# Antibody substitutions on a CoA binding domain protein

The surface covered by our antibody consisted mostly of loops, bordered by short stretches of helix. One loop was rich in charged side chains, while its neighbors offered valine, proline, glycine and alanine. This surface belonged to our target, a CoA binding domain protein from Bacillota.

Target sequence: MTIQQALDQKVWAVIGATDKTEKFGYKIYKCLKDHGYEVYPVNPNVAEVDGDKCYSSLSALPVVPAVVDFVVPESAGLAALDECKELGISTVWLQPGADKPSVVEKAHALNLHVIQDCVLVQLP

Starting antibody Fv: VH: EVQLVQSGAEVKKPGASVKVSCKASGYTFTIYSIHWVRQAPGQGLEWIGGIWPDNGKTKYRQKFQGRVTMTADTSTSTVYMELSSLRSEDTAVYYCAREGEDMNSYYDTSWLDVWGQGTLVTVSS VL: DVQVTQSPSSLSASVGDRVTITCRSSQSHSDSWGDAYLSWYLHKPGKAPQLLIYEASNRASGVPDRFSGSGSGTDFTLTISSLQPEDFATYYCMQGDDMIFTFGQGTKVEIK

Predicted starting complex, target first:
């Protein structure tokens, strides 16, 4: 799957979204939302992001996203990959820093489509 | 290569202001925050504040609130730190530094991966 | 305000020695993913500070493997497994909390 093919998908989730407007998790979520994507914020420690309900996990989402954007540390990324596989989510977008070798290797081992790029660069 | 290049040394009198520049290159300027850290003679490193160039939002350590102003010029990829009402204890080397590339700071974890060369500001009567 | 305290404030060591520096914060930064909030820096007079360790245990690019970091919560450790002549410097830990950064007071590593 190419970067453009992923960006053509309508339904996204951002795992690592946050209500702290200075953080990349907020900026990535806001960027996708402002570009017209159906995007869901996921963070177990946050109730809302940019006024929208934030979900505690991918399994708590009301829909299955086509793409999950990863803005999380290595351990959380490894766990979320298992959750993606269980939920039938086939495409993962690993932001800079969330793309540790272990995370990339596991995503490939799970036969997920892996993108290593930054949404903020692709959608100015 | 990611680089931060600072303006030259300044000598100021008490009560004056100083404005130090930090020009960034080698990366997308608007994506990463820039922070200012100083070291007074015989003292440790002290964080002053930071600026997010995409929207100009700033955050300052409380002791500098009201005396420091940080701005960003995206057209030149340059941040500025202005410190007013200078006192002798403001004599220090001032560094700019960039927030780390790995973006793991999304969960309140941050570090400073690239540093400018430093700018000596001397405040003397 | 978060307080960050390093121990020791200074130490004397010989080339080849194992050196351990600790850093304690007054508050644990809570994160659902168990992230460490601490980084380590090396600083020599007349030079810019240099990032050594980020996220408590990850070595920055180009940092030799004799430097290692560990810890979580409020207690963190920097270890230099075999001290080299270029390692005599002042070391700082830094904790980021809500985009406010607090440095420890520094640990000066001197030649014995």
């Amino acid at each position: 799957m190419t970067i453009q093919q992923a960006l053509d998908q309508k339904v996204w989730a951002v795992i690592g979204a946050t209500d702290k407007t200075e953080k990349f998790g907020y900026k990535i979520y806001k960027c996708l939302k402002d570009h017209g994507y159906e995007v869901y914020p996921v963070n177990p420690n946050v109730a809302e992001v940019d006024g929208d309900k934030c979900y505690s996990s991918l399994s708590a989402l009301p829909v299955v996203p086509a793409v999950v954007d990863f803005v999380v540390p290595e351990s959380a990324g490894l766990a979320a990959l298992d959750e993606c596989k269980e939920l039938g989510i086939s495409t993962v977008w690993l932001q800079p820093g969330a793309d540790k070798p272990s995370v990339v290797e596991k995503a490939h081992a799970l036969n997920l489509h892996v993108i290593q790029d930054c949404v903020l660069v692709q959608l100015p | 290569e990611v680089q931060l290049v600072q303006s030259g040394a300044e000598v100021k009198k008490p009560g004056a202001s100083v404005k130090v520049s930090c020009k960034a290159s080698g990366y997308t300027f608007t994506i990463y925050s820039i922070h200012w850290v100083r070291q007074a003679p015989g003292q440790g490193l002290e964080w002053i504040g930071g600026i997010w160039p995409d929207n100009g939002k700033t955050k300052y350590r409380q002791k500098f609130q009201g005396r420091v102003t940080m701005t960003a010029d995206t057209s030149t990829s340059t941040v500025y730190m202005e410190l007013s009402s200078l006192r002798s204890e403001d004599t220090a080397v001032y560094y700019c530094a960039r927030e780390g590339e790995d973006m793991n700071s999304y969960y309140d974890t941050s570090w400073l991966d690239v540093w400018g060369q430093g700018t000596l500001v001397t405040v003397s009567s | 305000d978060v307080q960050v305290t390093q121990s020791p404030s200074s130490l004397s060591a010989s080339v080849g020695d194992r050196v351990t520096i600790t850093c304690r914060s007054s508050q644990s930064h809570s994160d659902s993913w168990g992230d460490a909030y601490l980084s380590w820096y090396l600083h020599k007079p007349g030079k810019a500070p240099q990032l050594l360790i980020y996220e408590a245990s990850n070595r920055a690019s180009g940092v030799p493997d004799r430097f290692s970091g560990s810890g979580s919560g409020t207690d963190f450790t920097l270890t230099i497994s075999s001290l080299q002549p270029e390692d005599f410097a002042t070391y700082y830990c830094m904790q980021g909390d809500d985009m406010i950064f607090t440095f420890g007071q520094g640990t000066k590593v001197e030649i014995k």

Every structure and binding outcome here came from computational prediction, and none was measured. I will mark antibody residues HC for the heavy chain and LC for the light chain, numbering sequentially along each. Each design was built on and compared with the baseline, meaning the best design so far. The first baseline was the starting antibody, which could not be placed reliably on the target.

## HC Ile31Gln, Trp52His and Lys59Leu

Together, HC Ile31Gln, Trp52His and Lys59Leu were predicted to impair binding. They made CDR-H1 more polar, while shrinking an aromatic ring and removing a charge in CDR-H2. The antibody's placement remained uncertain, so contacts could not explain the loss.

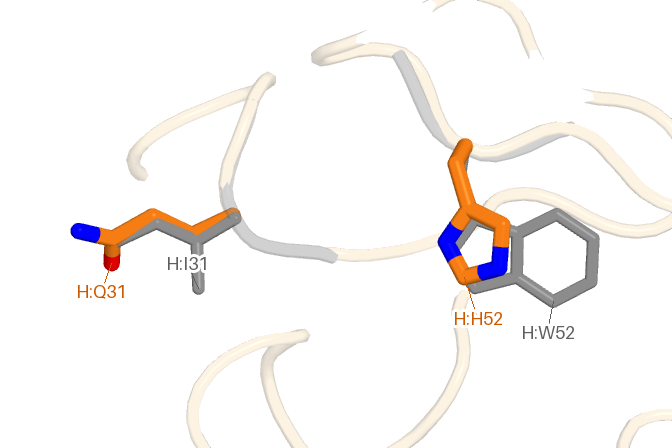
HC Ile31Gln and Trp52His are shown with the old binder laid onto the new pose, using gray for old side chains, orange for new ones and blue for target residues wherever they appear. Here and below, any dashes link polar atoms that lie close in one sampled model; some don't hold up in repeat predictions, and the text doesn't count them.

## LC Asp98Phe

LC Asp98Phe was computed to be unfavorable. An acid in CDR-L3 became an aromatic ring, but neither version gave a dependable pose to interpret. The starting antibody remained the baseline.

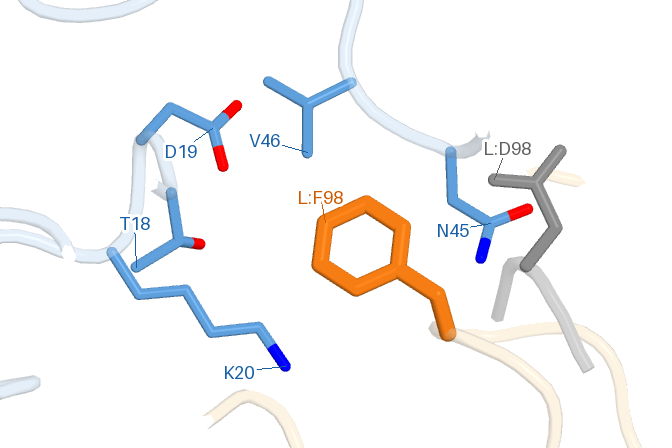
LC Asp98Phe appears beside target Thr18, Asp19, Lys20, Asn45 and Val46, with the old binder overlaid.

## HC Asn104Ala

HC Asn104Ala brought a large predicted gain. The antibody now took a well-defined position, with this CDR-H3 alanine nestled against target Val71, Val72, Gly97 and Ala98. A methyl group probably suited that close, nonpolar setting better than a larger amide in need of hydrogen bonds. This design became the baseline.

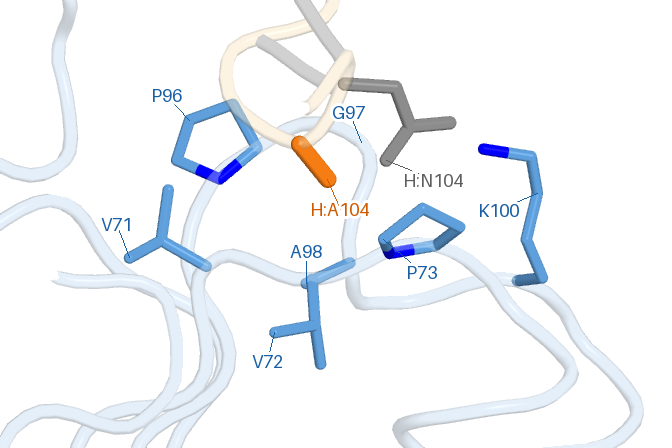
HC Asn104Ala is shown among target Val71, Val72, Pro73, Pro96, Gly97, Ala98 and Lys100.

## HC Lys57Arg and Ala104His, LC Met99Gln

Combining HC Lys57Arg and Ala104His with LC Met99Gln was predicted to destabilize the complex greatly. The histidine lost the alanine's contacts and only grazed target Lys23. LC Gln99 settled against target Glu22, but that acid lost its salt bridges to HC positions 57 and 59. The backbone hydrogen bond between HC Met103 and target Pro96 also disappeared. Histidine may have been too bulky, although its effect was not isolated.

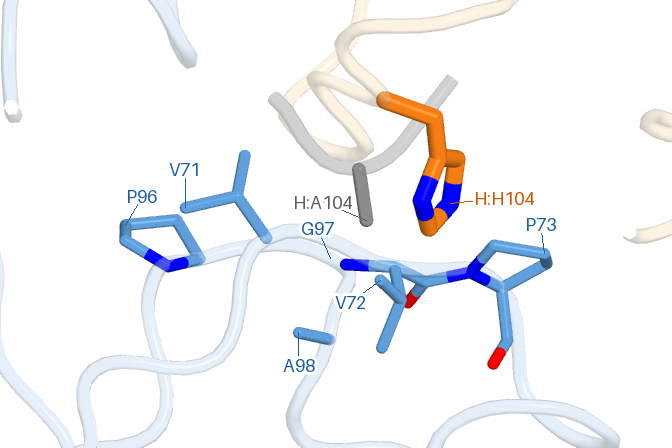
HC Ala104His appears with target Val71, Val72, Pro73, Pro96, Gly97 and Ala98.

## HC Ala104Thr

HC Ala104Thr left predicted binding essentially unchanged. Threonine kept the alanine's partners and also reached target Pro73. There was apparently room for a small branched side chain, even with a hydroxyl, but the extra contact brought no clear benefit. Alanine stayed in the baseline.

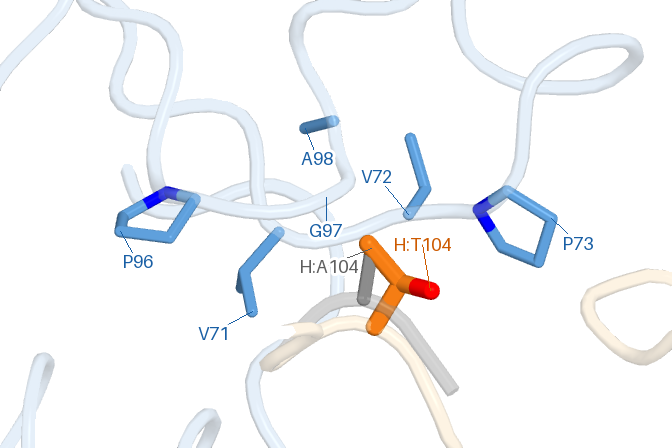
HC Ala104Thr is drawn with target Val71 to Pro73 and Pro96 to Ala98.

## HC Tyr32Ile

HC Tyr32Ile, in CDR-H1, was inferior by the score. Isoleucine still rested on target Phe24, but neighboring HC Ile31 lost its contact with that ring, while HC Thr28 gained one with target Val121. The flat tyrosine may have arranged the loop around the phenylalanine better than a branched side chain could.

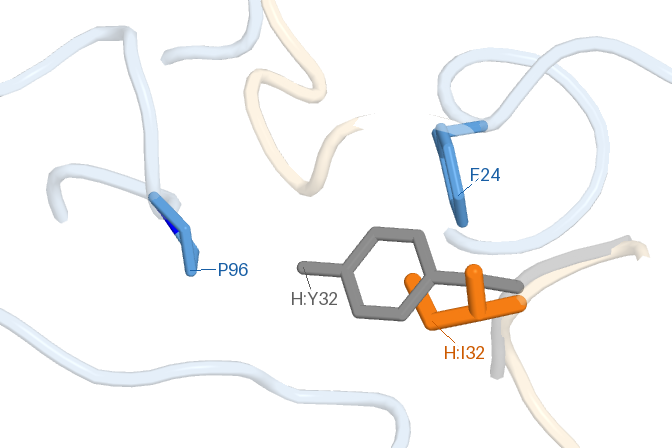
HC Tyr32Ile is shown beside target Phe24 and Pro96.

## HC Glu101Gln, LC Trp33Asp and Asp97Tyr

HC Glu101Gln with LC Trp33Asp and Asp97Tyr gave a large predicted loss. The CDR-L1 tryptophan had covered a patch including target Ile15, Pro44, Val72 and Ala76, whereas aspartate found no lasting partner. HC position 101 remained at the fringe, and LC position 97 had no steady contact in either form. The antibody shifted, separating HC Ile31 and Tyr32 from target Phe24 and breaking the salt bridge from HC Asp54 to target Lys27. No single substitution could be blamed.

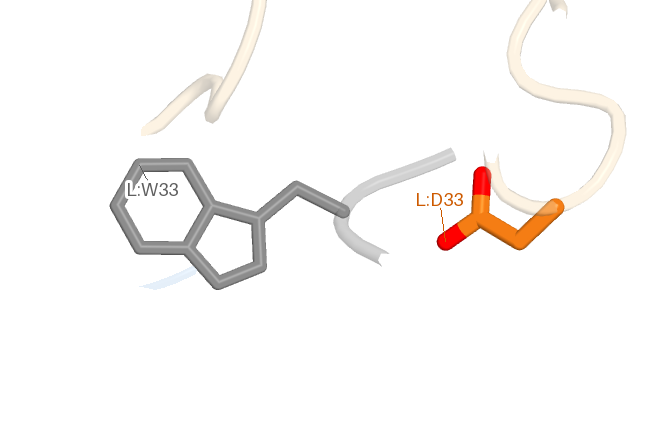
LC Trp33Asp is shown with the old binder laid onto the new pose.

## HC Tyr32His, Lys59Tyr and Ala104Leu

HC Tyr32His, Lys59Tyr and Ala104Leu were computed to be strongly unfavorable, leaving no trustworthy pose. The original residues had engaged target Phe24, Glu22 and the patch around Val71, respectively. Ring packing, charge pairing and close fit were thus altered at once, and any of them could have mattered.

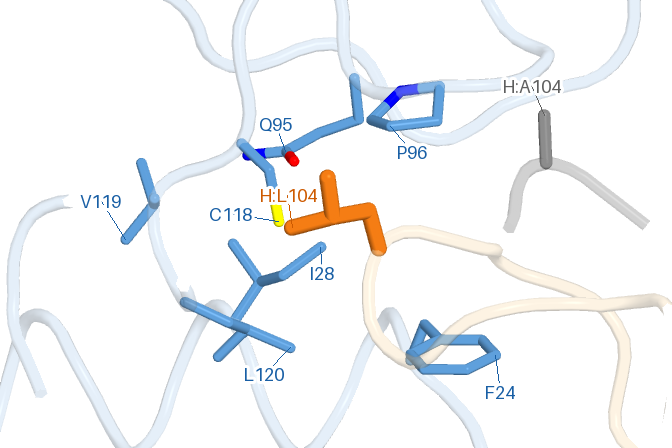
HC Ala104Leu is laid onto the earlier pose, with target residues including Phe24, Ile28, Pro96 and Cys118.

## HC Trp52Arg, Asp54Gln and Lys57His

In CDR-H2, HC Trp52Arg, Asp54Gln and Lys57His were predicted to impair binding severely. Previously, the tryptophan had lain against target Glu22, the lysine had paired with that same acid, and the aspartate had paired with target Lys27. Removing complementary charges plausibly contributed, but the new complex was too uncertain to inspect.

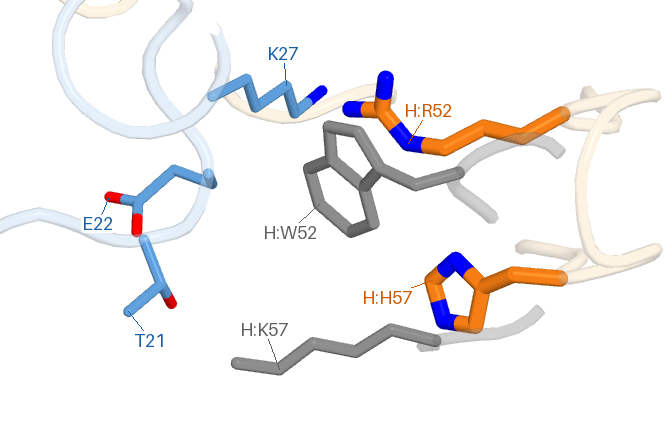
HC Trp52Arg and Lys57His appear with target Thr21, Glu22 and Lys27.

## HC Ala104Leu

On its own, HC Ala104Leu produced a large predicted loss, and the antibody no longer had a convincing placement. Leucine is nonpolar, like the target valines that alanine had touched, so hydrophobicity alone was evidently insufficient. Set this beside the tolerated threonine and the disfavored asparagine, and limited space becomes the likeliest explanation.

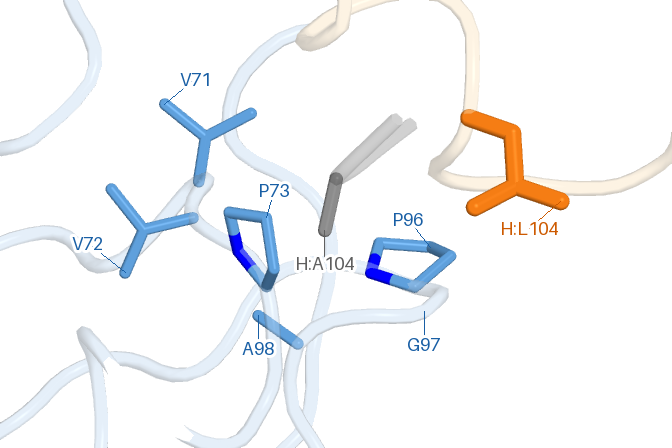
HC Ala104Leu is laid onto the earlier pose beside target Val71 to Pro73 and Pro96 to Ala98.

## HC Glu99Ala, Asp102Leu and Ala104Val

The design with HC Glu99Ala, Asp102Leu and Ala104Val was far inferior by the score, and its pose was unresolved. In the baseline, the glutamate had leaned on target Phe24, while the aspartate had touched target Gly97 and formed a salt bridge with Lys100. Valine is about the size of threonine, so I would not assume crowding here. Losing the CDR-H3 acids could have mattered as much.

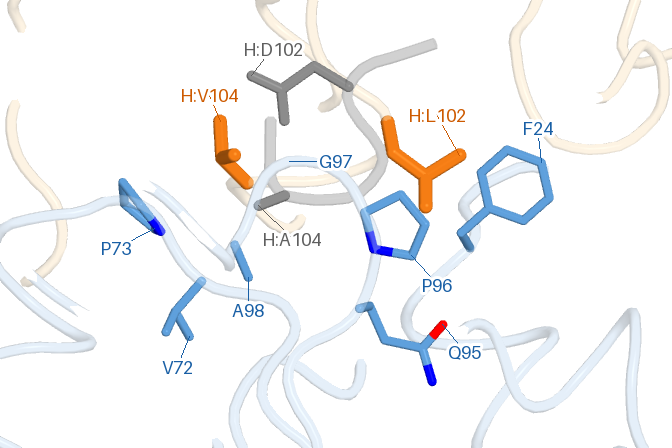
HC Ala104Val and Asp102Leu appear with target Phe24, Val72, Pro73 and Gln95 to Ala98.

## HC Thr28Phe, Trp52Lys and Met103Tyr

HC Thr28Phe, Trp52Lys and Met103Tyr were predicted to destabilize the complex severely, and no reliable pose emerged. The threonine had only brushed target Val121, and the tryptophan had met target Glu22. The methionine had fitted against target Phe24, Pro96 and Cys118, with its backbone hydrogen-bonded to that of the proline. A rigid ring may have fitted poorly where flexible methionine lay, but this was not tested separately.

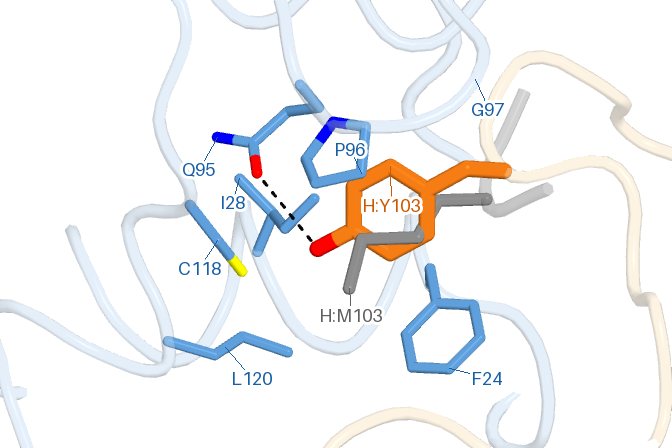
HC Met103Tyr is drawn among target residues including Phe24, Ile28, Pro96, Cys118 and Leu120.

## LC Asp31Ile

LC Asp31Ile was computed to be highly unfavorable. This CDR-L1 aspartate had sat against target Asn45 and made a hydrogen bond to it. Isoleucine, whose side chain cannot form such bonds, kept no stable contact, suggesting that the polar interaction mattered in this pose. The baseline still carried only HC Asn104Ala.

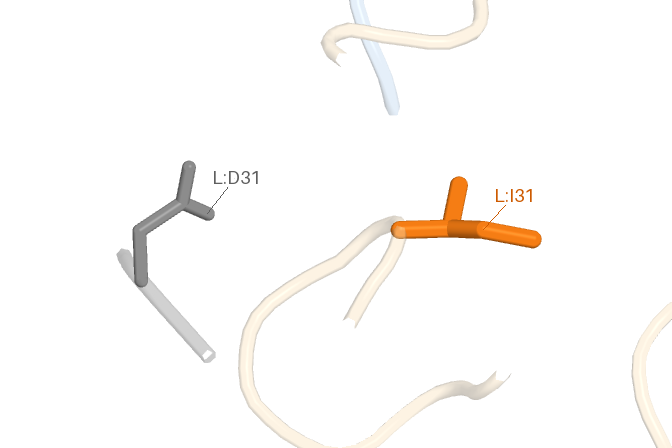
LC Asp31Ile is shown with the old binder superimposed on the new pose.

## HC Glu101Pro and Tyr106Glu, LC Met99Tyr

HC Glu101Pro and Tyr106Glu, together with LC Met99Tyr, were predicted to improve binding. Proline lay against target Phe24, Pro96 and Gly97, where glutamate had scarcely reached Pro96. HC position 106 exchanged contacts with target Asn43 and Pro73 for a backbone hydrogen bond to Lys20, and LC Tyr99 met target Glu22 more fully than methionine had.

Nearby, HC Met103 gained contacts with target Lys23, Val71 and Val72. Against this, HC Glu99 left target Phe24, and HC Asp102 left target Gly97 and Lys100. The added packing may have outweighed those losses, though the credit belonged to the group. All three substitutions entered the baseline.

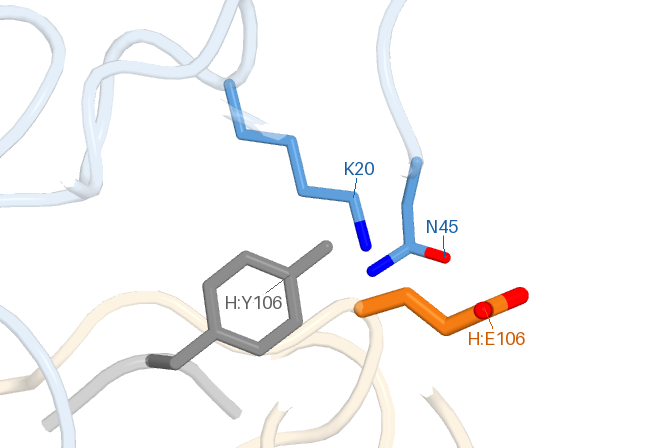
HC Tyr106Glu appears with target Lys20 and Asn45, with the old binder overlaid.

## HC Pro101Glu and Glu106Arg, LC Trp33Glu

HC Pro101Glu and Glu106Arg with LC Trp33Glu were predicted to stabilize the complex, and they were carried forward as the baseline. The pose shifted, and HC Arg106 made a backbone hydrogen bond to target Lys23, replacing the one to Lys20. HC Glu99 and Asp102 regained target Phe24 and Gly97, respectively.

Yet the restored HC Glu101 only skimmed target Pro96, HC Met103 lost its recent additions, and LC Glu33 gave up the tryptophan's whole patch. The contacts did not readily explain the gain, but the tryptophan was evidently dispensable in this combination.

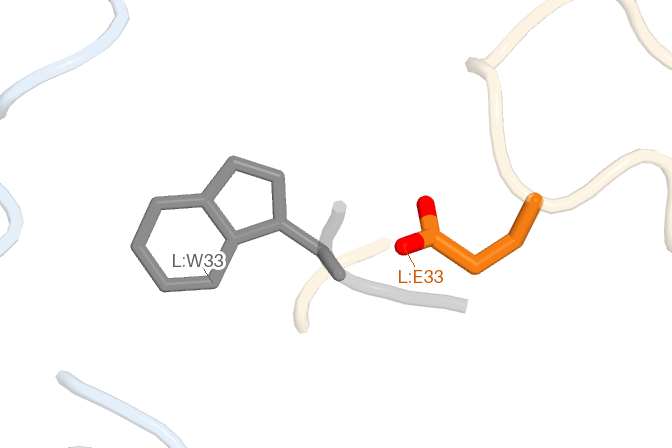
LC Trp33Glu is shown with the old binder laid onto the new pose.

## HC Glu99Phe, Glu101Gly and Asp108Glu

With HC Glu99Phe, Glu101Gly and Asp108Glu came a large predicted loss. Although aromatic, the new phenylalanine did not keep the glutamate's contact with target Phe24. Glycine still grazed target Pro96, and HC Glu108 preserved the salt bridge to target Lys23 but left Lys20. Elsewhere, HC Lys59 lost its pairing with target Glu22, and HC Ser105 its backbone bond to target Lys23, perhaps because CDR-H3 had rearranged.

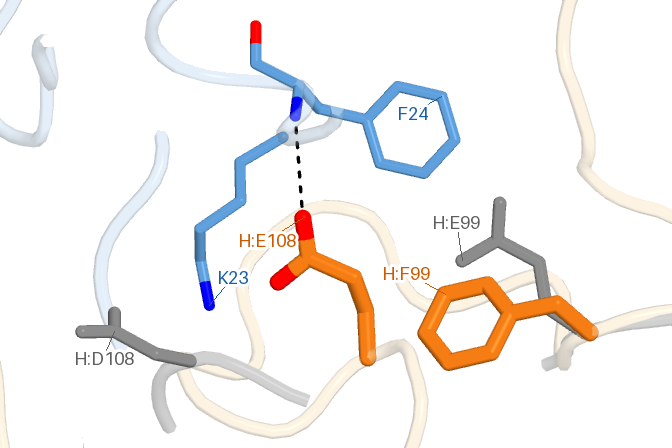
HC Asp108Glu and Glu99Phe appear beside target Lys23 and Phe24, with the old binder overlaid.

## HC Glu99Val and Arg106Pro, LC Ser30Arg

HC Glu99Val and Arg106Pro plus LC Ser30Arg were far inferior by the score. Valine lost touch with target Phe24, and LC position 30 had no lasting partner before or after. Proline reached target Pro73, but the backbone hydrogen bonds from HC positions 105 and 106 to target Lys23 vanished. Its ring may have constrained the loop unsuitably, although the other substitutions could also have contributed.

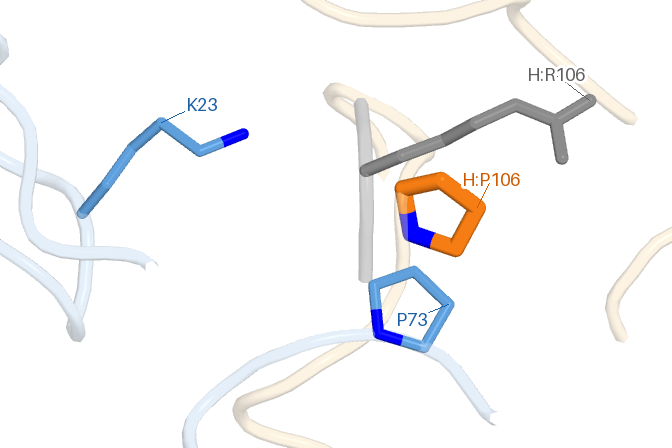
HC Arg106Pro is shown with target Lys23 and Pro73.

## HC Asn104Ala and Tyr106Arg, LC Trp33Glu and Met99Tyr

The best design overall differed from the start by these four substitutions, HC position 101 having returned to glutamate. It was far superior to the start by the score, with a confidently modelled interface.

Its sequence: VH: EVQLVQSGAEVKKPGASVKVSCKASGYTFTIYSIHWVRQAPGQGLEWIGGIWPDNGKTKYRQKFQGRVTMTADTSTSTVYMELSSLRSEDTAVYYCAREGEDMASRYDTSWLDVWGQGTLVTVSS VL: DVQVTQSPSSLSASVGDRVTITCRSSQSHSDSEGDAYLSWYLHKPGKAPQLLIYEASNRASGVPDRFSGSGSGTDFTLTISSLQPEDFATYYCMQGDDYIFTFGQGTKVEIK

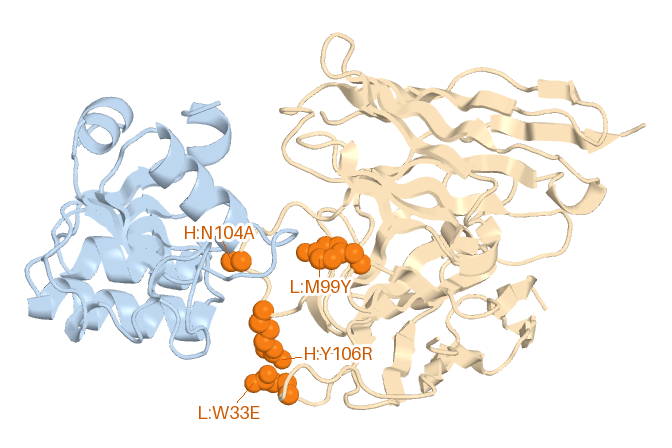
The whole complex shows the target in pale blue and the antibody in pale orange, with side chains that differ from the start as orange spheres.

So what did this target want from a binder? Most clearly, the predictions favored a small side chain, alanine or threonine, at HC position 104, against target Val71, Val72, Gly97 and Ala98. Beside it, the favored designs kept flexible, nonpolar HC Met103 against target Phe24, Pro96 and Cys118. HC Ile31, Tyr32 and Glu99 also gathered around that phenylalanine, with tyrosine preferred over isoleucine at position 32.

Around this core, the predictions favored complementary charges, though that evidence came from grouped substitutions. HC Lys57 and Lys59 paired with target Glu22. HC Asp54, Asp102 and Asp108 met target Lys27, Lys100 and Lys23, respectively, and LC Asp98 met target Lys20. HC Trp52 and LC Tyr99 laid their rings against the charged loop, while HC positions 105 to 107 held target Lys23 through backbone hydrogen bonds.

The predictions argued against leucine or asparagine at HC position 104, against trading polar LC Asp31 for isoleucine, and against combinations that stripped the CDR-H2 salt bridges or replaced HC Glu99. They favored a closely fitting CDR-H3 surrounded by well-matched charges.